Mutating a minibinder against a bacterial COQ10 START domain protein

The target is a bacterial Coenzyme Q-binding protein COQ10 START domain-containing protein.

Target sequence: MRRLATCESLIAAPTSAVMAVIGDLERHWELLGPLVTVARLERDTNGHPVGAELVVRGPCGSRRRVRTRVESVDARSLVGLAVAGRSGAPTRVRVRWRVEPAPSPGTTRVQLEIAAVELRAFDRTLVLLGGRRLLQRIAAHAVAALAATVDADEGARNPRAVTPRARRWR

Starting binder sequence: MTEQQARNVLEQVKILIRYGAYVNEGVELSREDLREMKDRFRELTEKNRDAFSPEQLRSIEDFLAEVEREIQ

The predicted pose of the binder on its target:
């Protein structure tokens, strides 16, 4: 499996707070930023999100439909499989979020990795000729958006405003 | 890599992006457009063959075969 993009960050929050944002599947794919639009959420029979159909914008106004599903989630990781292209020769990409406590107290190390499971020939050629910059930008944005969302949630729990109250984020 | 080689590879990347728009977004390309795209990509590959690894060359051949199937 070929690594296409990776991004790491340190977030001043416990792992549970970071995973609460990553695991909020109603809003999970919004972390991917302005180059990715959530066309719709896919839900199980109980109405819980299990995946999404995404539109990824690329260079020269290009757009690509991608279907993603959550493969696994636990206290420290979320893994999704994204599939694009025609049956028979699709492009398959695995996206892994990992969190772990950092040495500094109350701090979490977050890693996002995007790896190719299978690449259609034109995608493989684009990757090999140096076309990974889009995925690298998406990964970097996603980690920055996660950090900002966690910071906002922590600010809400400890507001400097007139009436501090604990709040629950969805 | 020379400046000319870099320009040629950039043109190949642009061809791949345009092909991706055809495959993924339904942007129309005629059979003639696809043939021109394939032929130009091959020409740039041959001009710069020494700039590519064996893995890159195998992938390029797979891409050209894919385009040929789209023409047929």
């Amino acid at each position: 499996m070929r690594r296409l993009a990776t991004c790491e960050s340190l977030i001043a929050a416990p792992t549970s707070a970071v995973m609460a944002v990553i695991g909020d599947l109603e809003r999970h794919w919004e972390l991917l930023g302005p180059l990715v639009t959530v066309a719709r959420l896919e839900r199980d029979t109980n109405g819980h999100p299990v995946g999404a159909e995404l539109v990824v914008r690329g260079p020269c106004g290009s757009r690509r439909r991608v279907r993603t599903r959550v493969e696994s989630v636990d206290a420290r990781s979320l893994v999704g499989l994204a599939v694009a292209g025609r049956s028979g020769a699709p492009t398959r990409v695995r996206v892994r979020w990992r969190v772990e406590p950092a040495p500094s107290p109350g701090t979490t190390r977050v890693q996002l990795e995007i790896a190719a499971v299978e690449l259609r020939a034109f995608d493989r050629t684009l990757v090999l000729l140096g076309g990974r910059r889009l995925l690298q930008r998406i990964a970097a944005h996603a980690v920055a958006a996660l950090a900002a969302t966690v910071d906002a949630d922590e600010g809400a729990r400890n507001p400097r405003a007139v009436t501090p109250r604990a709040r629950r984020w969805r | 890599m020379t400046e000319q080689q870099a320009r040629n590879v950039l043109e190949q990347v642009k061809i791949l992006i345009r092909y991706g728009a055809y495959v993924n977004e339904g942007v129309e390309l005629s059979r003639e457009d696809l043939r021109e795209m394939k032929d130009r990509f091959r020409e740039l590959t041959e001009k710069n063959r020494d700039a590519f690894s064996p893995e890159q060359l195998r992938s390029i051949e797979d891409f050209l075969a894919e385009v040929e199937r789209e023409i047929q």

All structures and binding changes here are computed predictions, not laboratory measurements.

If the binder's E25K mutant were made, would it lose grip on the target? Prediction: No, its grip stays about the same as the starting design's. E25, in the binder's first helix, lies against the target's R63 and hydrogen bonds to its backbone, whereas K25 only grazes the target's R86. New contacts from binder V13, K14 and I17 to target P59 and C60 may compensate. The starting design stays.

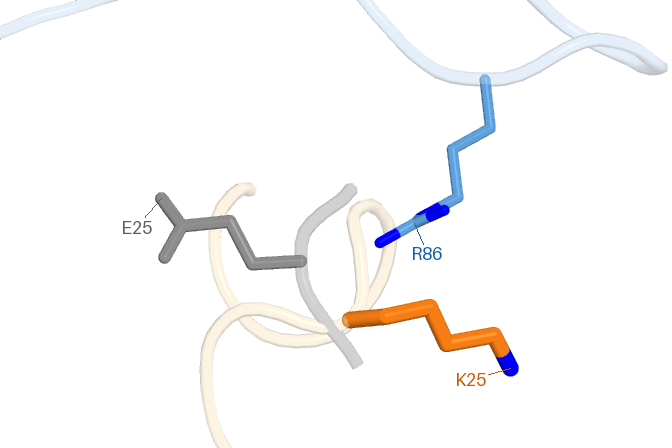
E25K near target R86, with the old binder overlaid on the new pose; in close-ups, old side chains are gray, new ones orange and target residues blue. In every panel, a dashed line is a polar contact in that particular model; some don't hold up in repeat predictions, and the text doesn't count them.

What's the binding outcome of E25V, F63R and E70N together? Prediction: A large reduction, with no reliable pose. The mutations replace the binder residues that meet the target's R63, F122 and R120, respectively. Putting a charge against F122's nonpolar ring is a plausible cost, but the three effects cannot be separated.

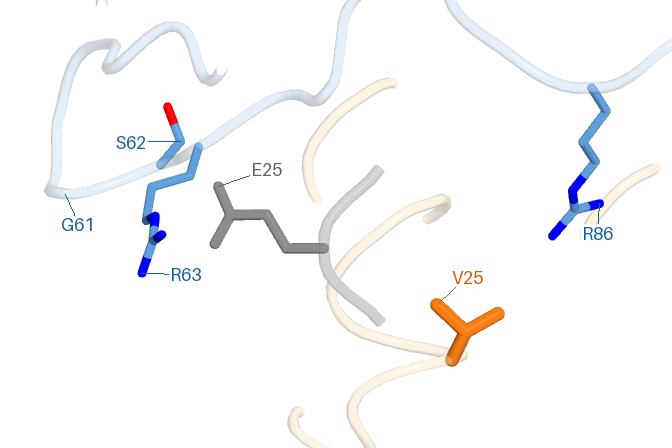
E25V overlaid on the earlier pose, near target G61, S62, R63 and R86.

Is the N24D, I60M, D62E mutant better, worse or the same at binding as the best design so far? Prediction: Better, and all three mutations carry forward. N24 rests against the target's R64; D24 forms a salt bridge with it and touches target G85, though it also nears the like-charged target D123. In the third helix, M60 reaches the target's L129, where I60 only skims target T125. E62 keeps the salt bridge to target R124. The new charge pair and nonpolar contact may both help, despite binder E70 losing its bridge to target R120.

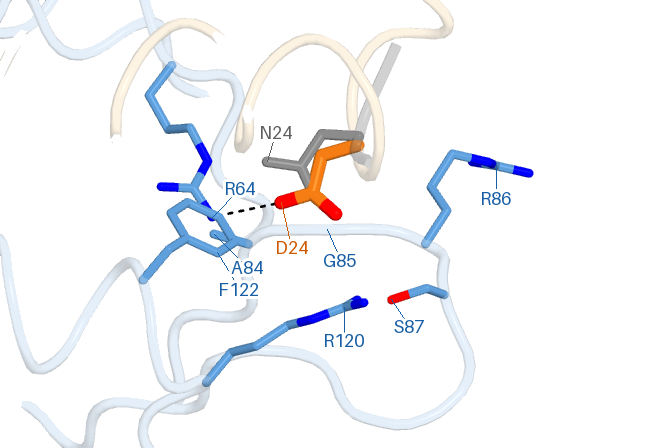
N24D near target R64, G85 and R120, with the old binder overlaid on the new pose.

Where does the L10H, L16K, F63E mutant stand in binding relative to the best design so far? Prediction: Far behind, with no dependable pose. L10 hardly meets the target's C60, but L16 nestles against target F122, T125 and L126, and F63 also leans on F122. Charges probably suit this largely nonpolar patch poorly, though no single mutation can be blamed.

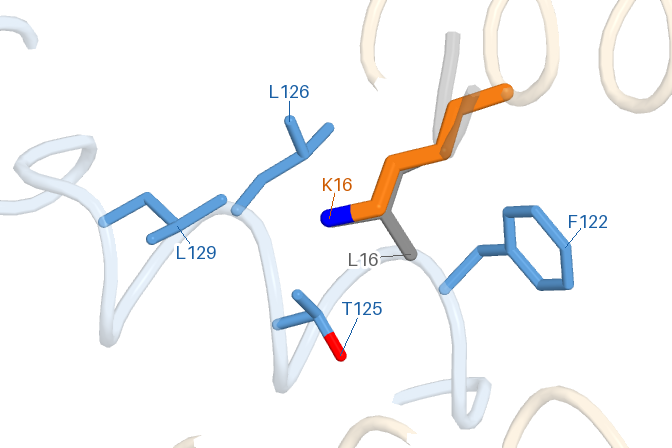
L16K with target F122, T125, L126 and L129.

Would the E55Q mutant lose grip on the target? Prediction: No, its grip is about unchanged, and E55 stays. In the third helix, E55 pairs with the target's R2 and lies against target L128. Glutamine, similar in shape but neutral, keeps only the L128 contact, suggesting that the salt bridge adds little.

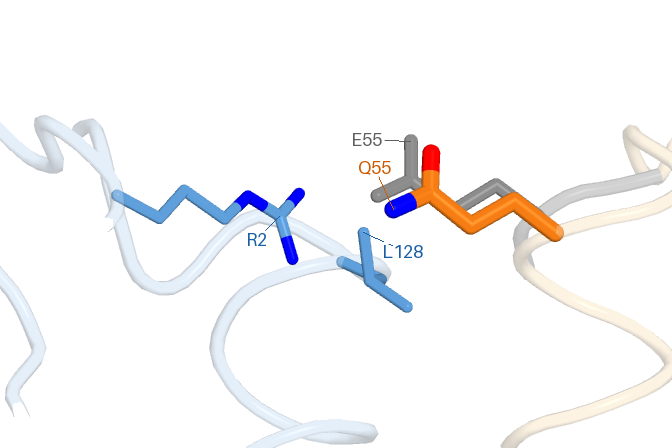
E55Q with target R2 and L128.

What does M60R do to binding? Prediction: It brings a large reduction. Like methionine, arginine reaches the target's L129, but binder F52 loses its contact there, and binder S59 loses a hydrogen bond to the backbone of target T125. A charged group beside the leucine probably unsettles the neighboring contacts.

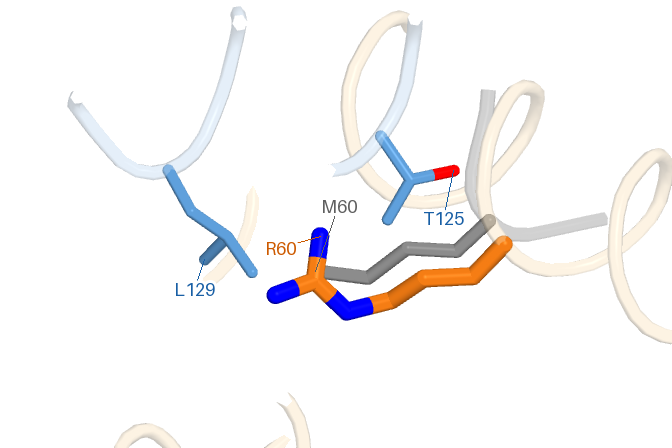
M60R with target T125 and L129.

Does the L16N, I17F, M60Y mutant bind better, worse or the same as the best design so far? Prediction: Much worse, and no pose can be trusted. Asparagine puts a polar group where leucine meets the target's F122 and L126. Bulky rings replace I17, beside target P59 and S62, and M60, beside target L129. Lost nonpolar contact, crowding or both could be responsible.

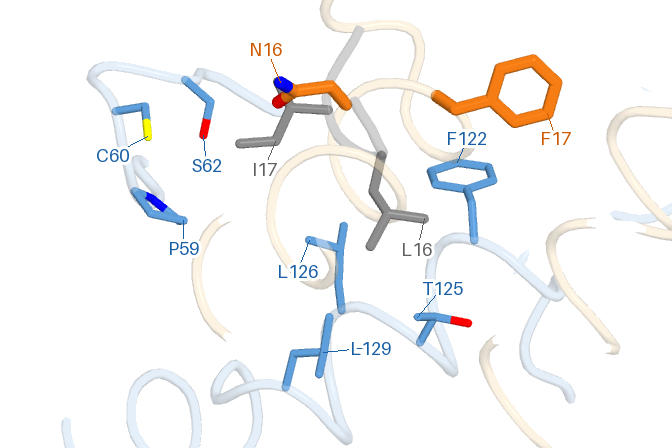
L16N and I17F overlaid on the earlier pose, near target P59, S62, F122 and L126.

Where does the F41I, E55R, F63L mutant stand in binding against the best design so far? Prediction: Far behind. F41, in the second helix, brushes the target's T125, while I41 makes no lasting contact. R55 still touches target L128 but faces target R2 with a like charge. L63 retains target F122 and adds A121, while binder V13 loses target L129. Repulsion and looser packing may both contribute.

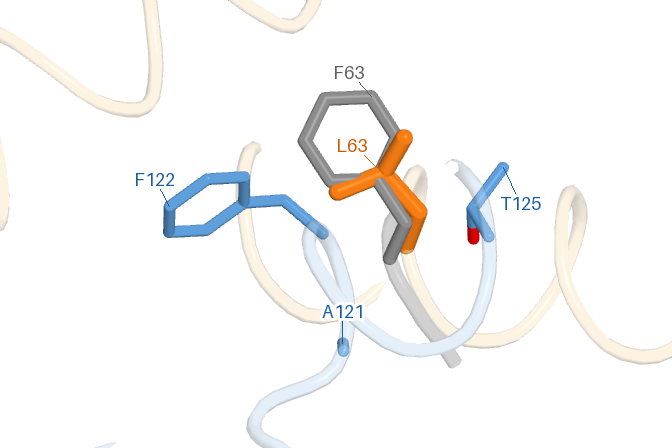
F63L in the triple mutant, with target A121, F122 and T125.

With F63L alone, would the binder lose grip? Prediction: Yes, its grip loosens. Leucine touches the target's A121 and T125 as well as F122, but binder V13 again loses target L129. Phenylalanine may simply fit better against F122. The loss is smaller than the preceding mutant's, suggesting that F41I, E55R or both add a cost there.

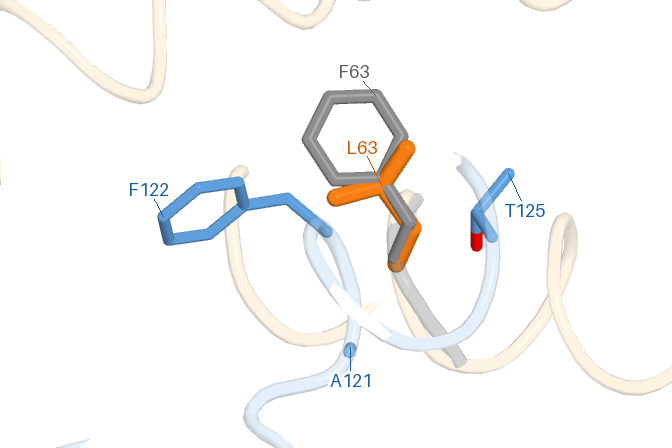
F63L alone, with target A121, F122 and T125.

What's the binding outcome of L16V, E25I and F63W? Prediction: A reduction. The shorter V16 keeps the target's F122 and L126 but loses T125. I25 gives up glutamate's faint contact with target R65, and the larger W63 touches target A121 as well as F122. Binder M60 loses target L129 while binder F41 gains it, so the nonpolar surface seems to repack less favorably.

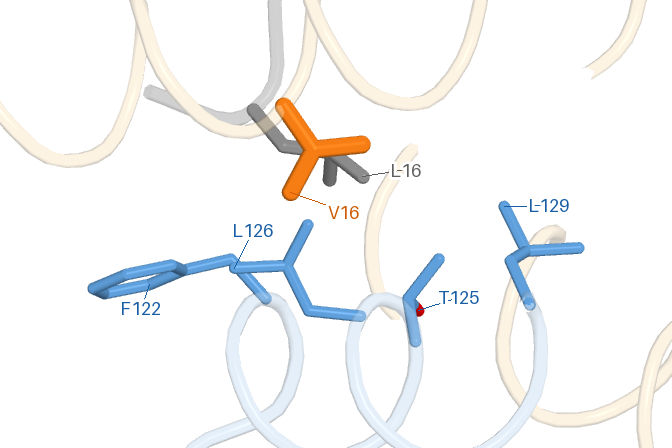
L16V with target F122, T125, L126 and L129.

Is the Q12V, E55S, E62R mutant a better, worse or equal binder compared with the best design so far? Prediction: About the same, so it is not kept. Position 12, in the first helix, only grazes the target's L129 either way. S55 loses the bridge to target R2 and most contact with L128, and R62 puts a like charge beside target R124. Neither bridge appears essential, although new contacts from binder Q56 to target L129 and binder S59 to target T125 may offset their loss.

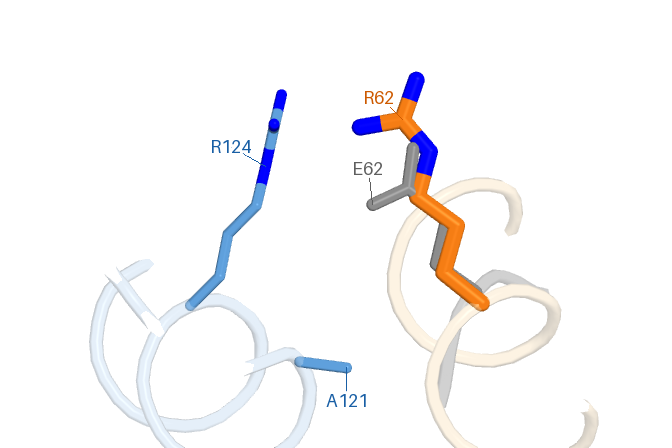
E62R with target A121 and R124.

Where does E66D stand in binding relative to the best design so far? Prediction: Ahead, and it carries forward. E66, in the third helix, forms a salt bridge with the target's R120, whereas the shorter D66 merely brushes target A121. Binder V23 also loses R120. However, binder D24 now pairs with R120 as well as target R64, and no longer sits close to target D123. The shorter side chain may free R120 for a better partner.

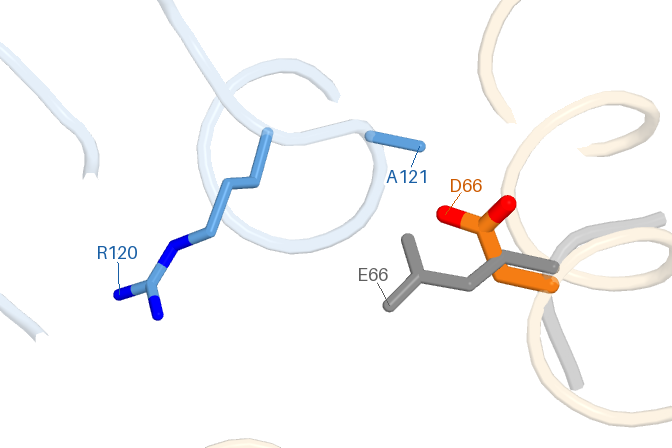
E66D with target R120 and A121.

If V9N were made, would the binder lose grip? Prediction: No, its grip is about the same, and V9 stays. This first-helix valine touches the target's L129, while asparagine has no persistent contact. With binder V13, F52 and M60 also around that leucine, V9 may be dispensable.

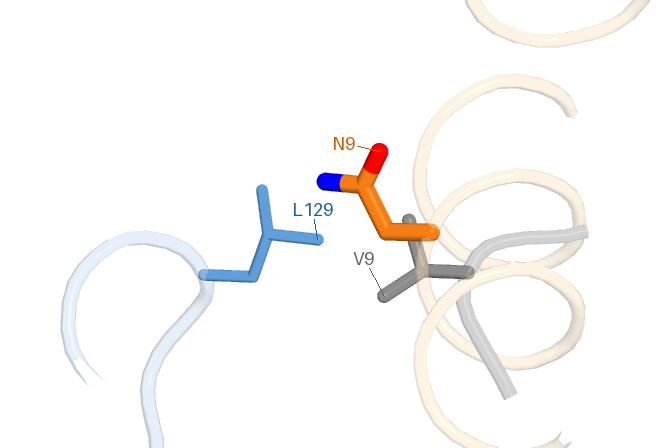
V9N with target L129.

What happens to binding with L16A, Y19F and M60N? Prediction: A large reduction. A16 keeps only the target's L126, losing F122 and T125, and polar N60 leaves target L129. F19 meets target F122 just as tyrosine does. Hydrogen bonds from binder Q56 to target L128 and binder S59 to target R124 also disappear. Reduced nonpolar contact at 16 and 60 is the likeliest explanation, though neither is isolated.

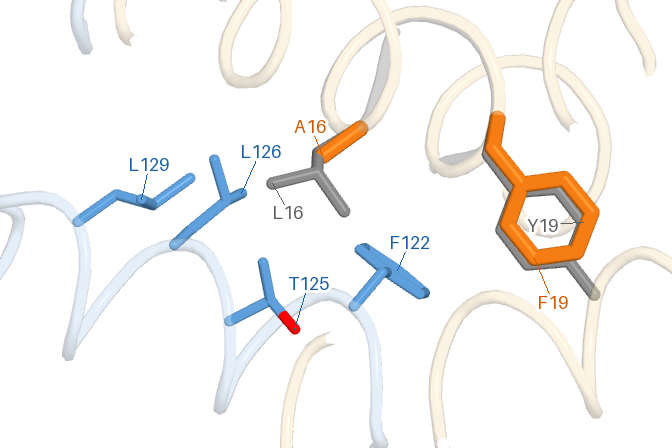
L16A and Y19F with target F122, T125, L126 and L129.

Is binding better, worse or the same for the V9Y, E25Y, F52L mutant than for the best design so far? Prediction: Worse. Y9 keeps the target's L129. Y25 lies against target R65 and hydrogen bonds to its backbone, where glutamate hardly reaches. In a binder loop, L52 loses phenylalanine's contact with target L129. That loss may matter, but so may the other mutations.

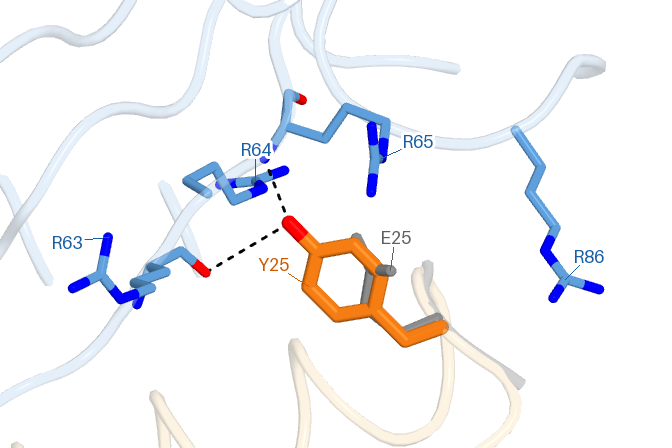
E25Y with target R63, R64, R65 and R86.

Where does E25L stand in binding against the best design so far? Prediction: Behind. Glutamate skims the target's R65, and leucine skims both R63 and R65, so the contacts explain little. A nonpolar side chain may be ill suited to this exposed, arginine-rich edge.

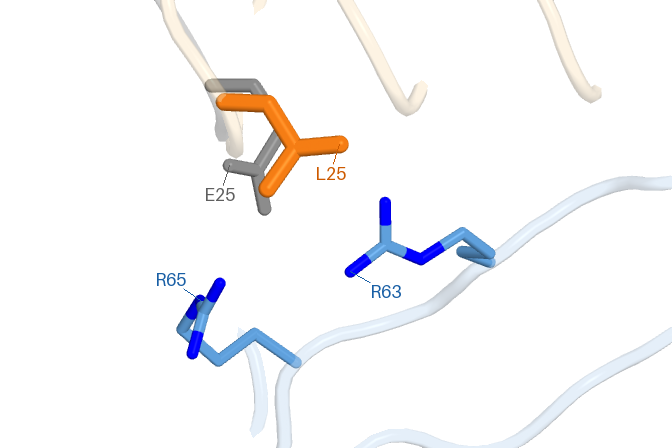
E25L with target R63 and R65.

Would the E25W mutant lose grip on the target? Prediction: Yes, its grip loosens. Tryptophan replaces glutamate's faint contact by lying against the target's R63 and R65 and hydrogen bonding to R63's backbone. The added contact does not pay off. Since lysine is tolerated in the starting design, this position may prefer a charged, water-friendly side chain of either sign.

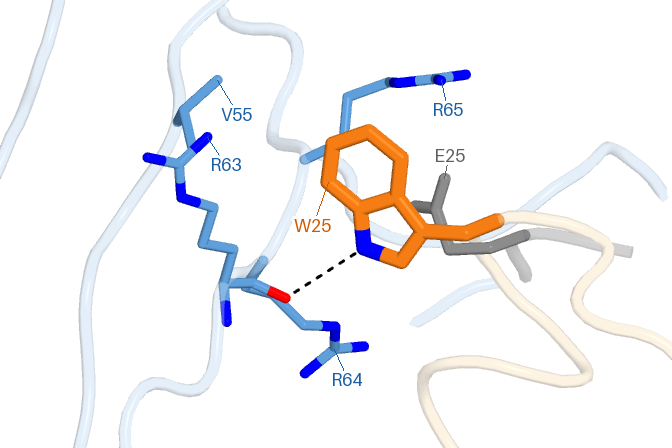
E25W with target V55, R63, R64 and R65.

What's the binding outcome of E62D? Prediction: No meaningful shift, so E62 stays. Both acids form a salt bridge with the target's R124. This reversal suggests that the earlier predicted gain from N24D, I60M and D62E comes mainly from one or both of the first two.

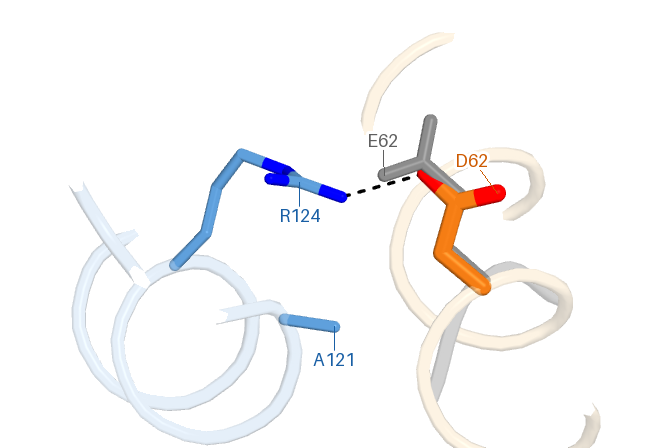
E62D with target A121 and R124.

The best design overall carries N24D, I60M, D62E and E66D. It has a confidently modelled interface and is predicted to bind better than the starting design.

Final binder sequence: MTEQQARNVLEQVKILIRYGAYVDEGVELSREDLREMKDRFRELTEKNRDAFSPEQLRSMEEFLADVEREIQ

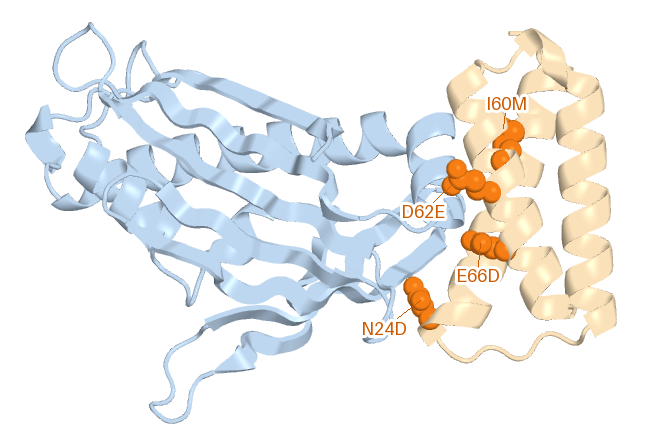
The final complex, with the target pale blue, the binder pale orange and side chains that differ from the start as orange spheres.

The predictions favor a binder that covers the target's helical patch of F122, T125, L126 and L129 with well-fitted nonpolar side chains. On the binder, that means phenylalanine at 63, methionine at 60 and probably leucine at 16, although 16 is only ever changed alongside other positions. Binder V13, Y19, V23 and F52 surround this core, I17 meets target P59 and S62, and Q56 and S59 supply hydrogen bonds to the target helix.

At the edge, the predictions favor aspartate at binder position 24, facing target R64 and R120, with the shorter aspartate at 66. Position 25 fares best when charged, while 9, 55 and 62 tolerate some change. They disfavor arginine at 60, leucine at 63, hydrophobic residues at 25, and combinations that shrink the core side chains or make them polar. An extra contact or salt bridge does not by itself mean stronger predicted binding.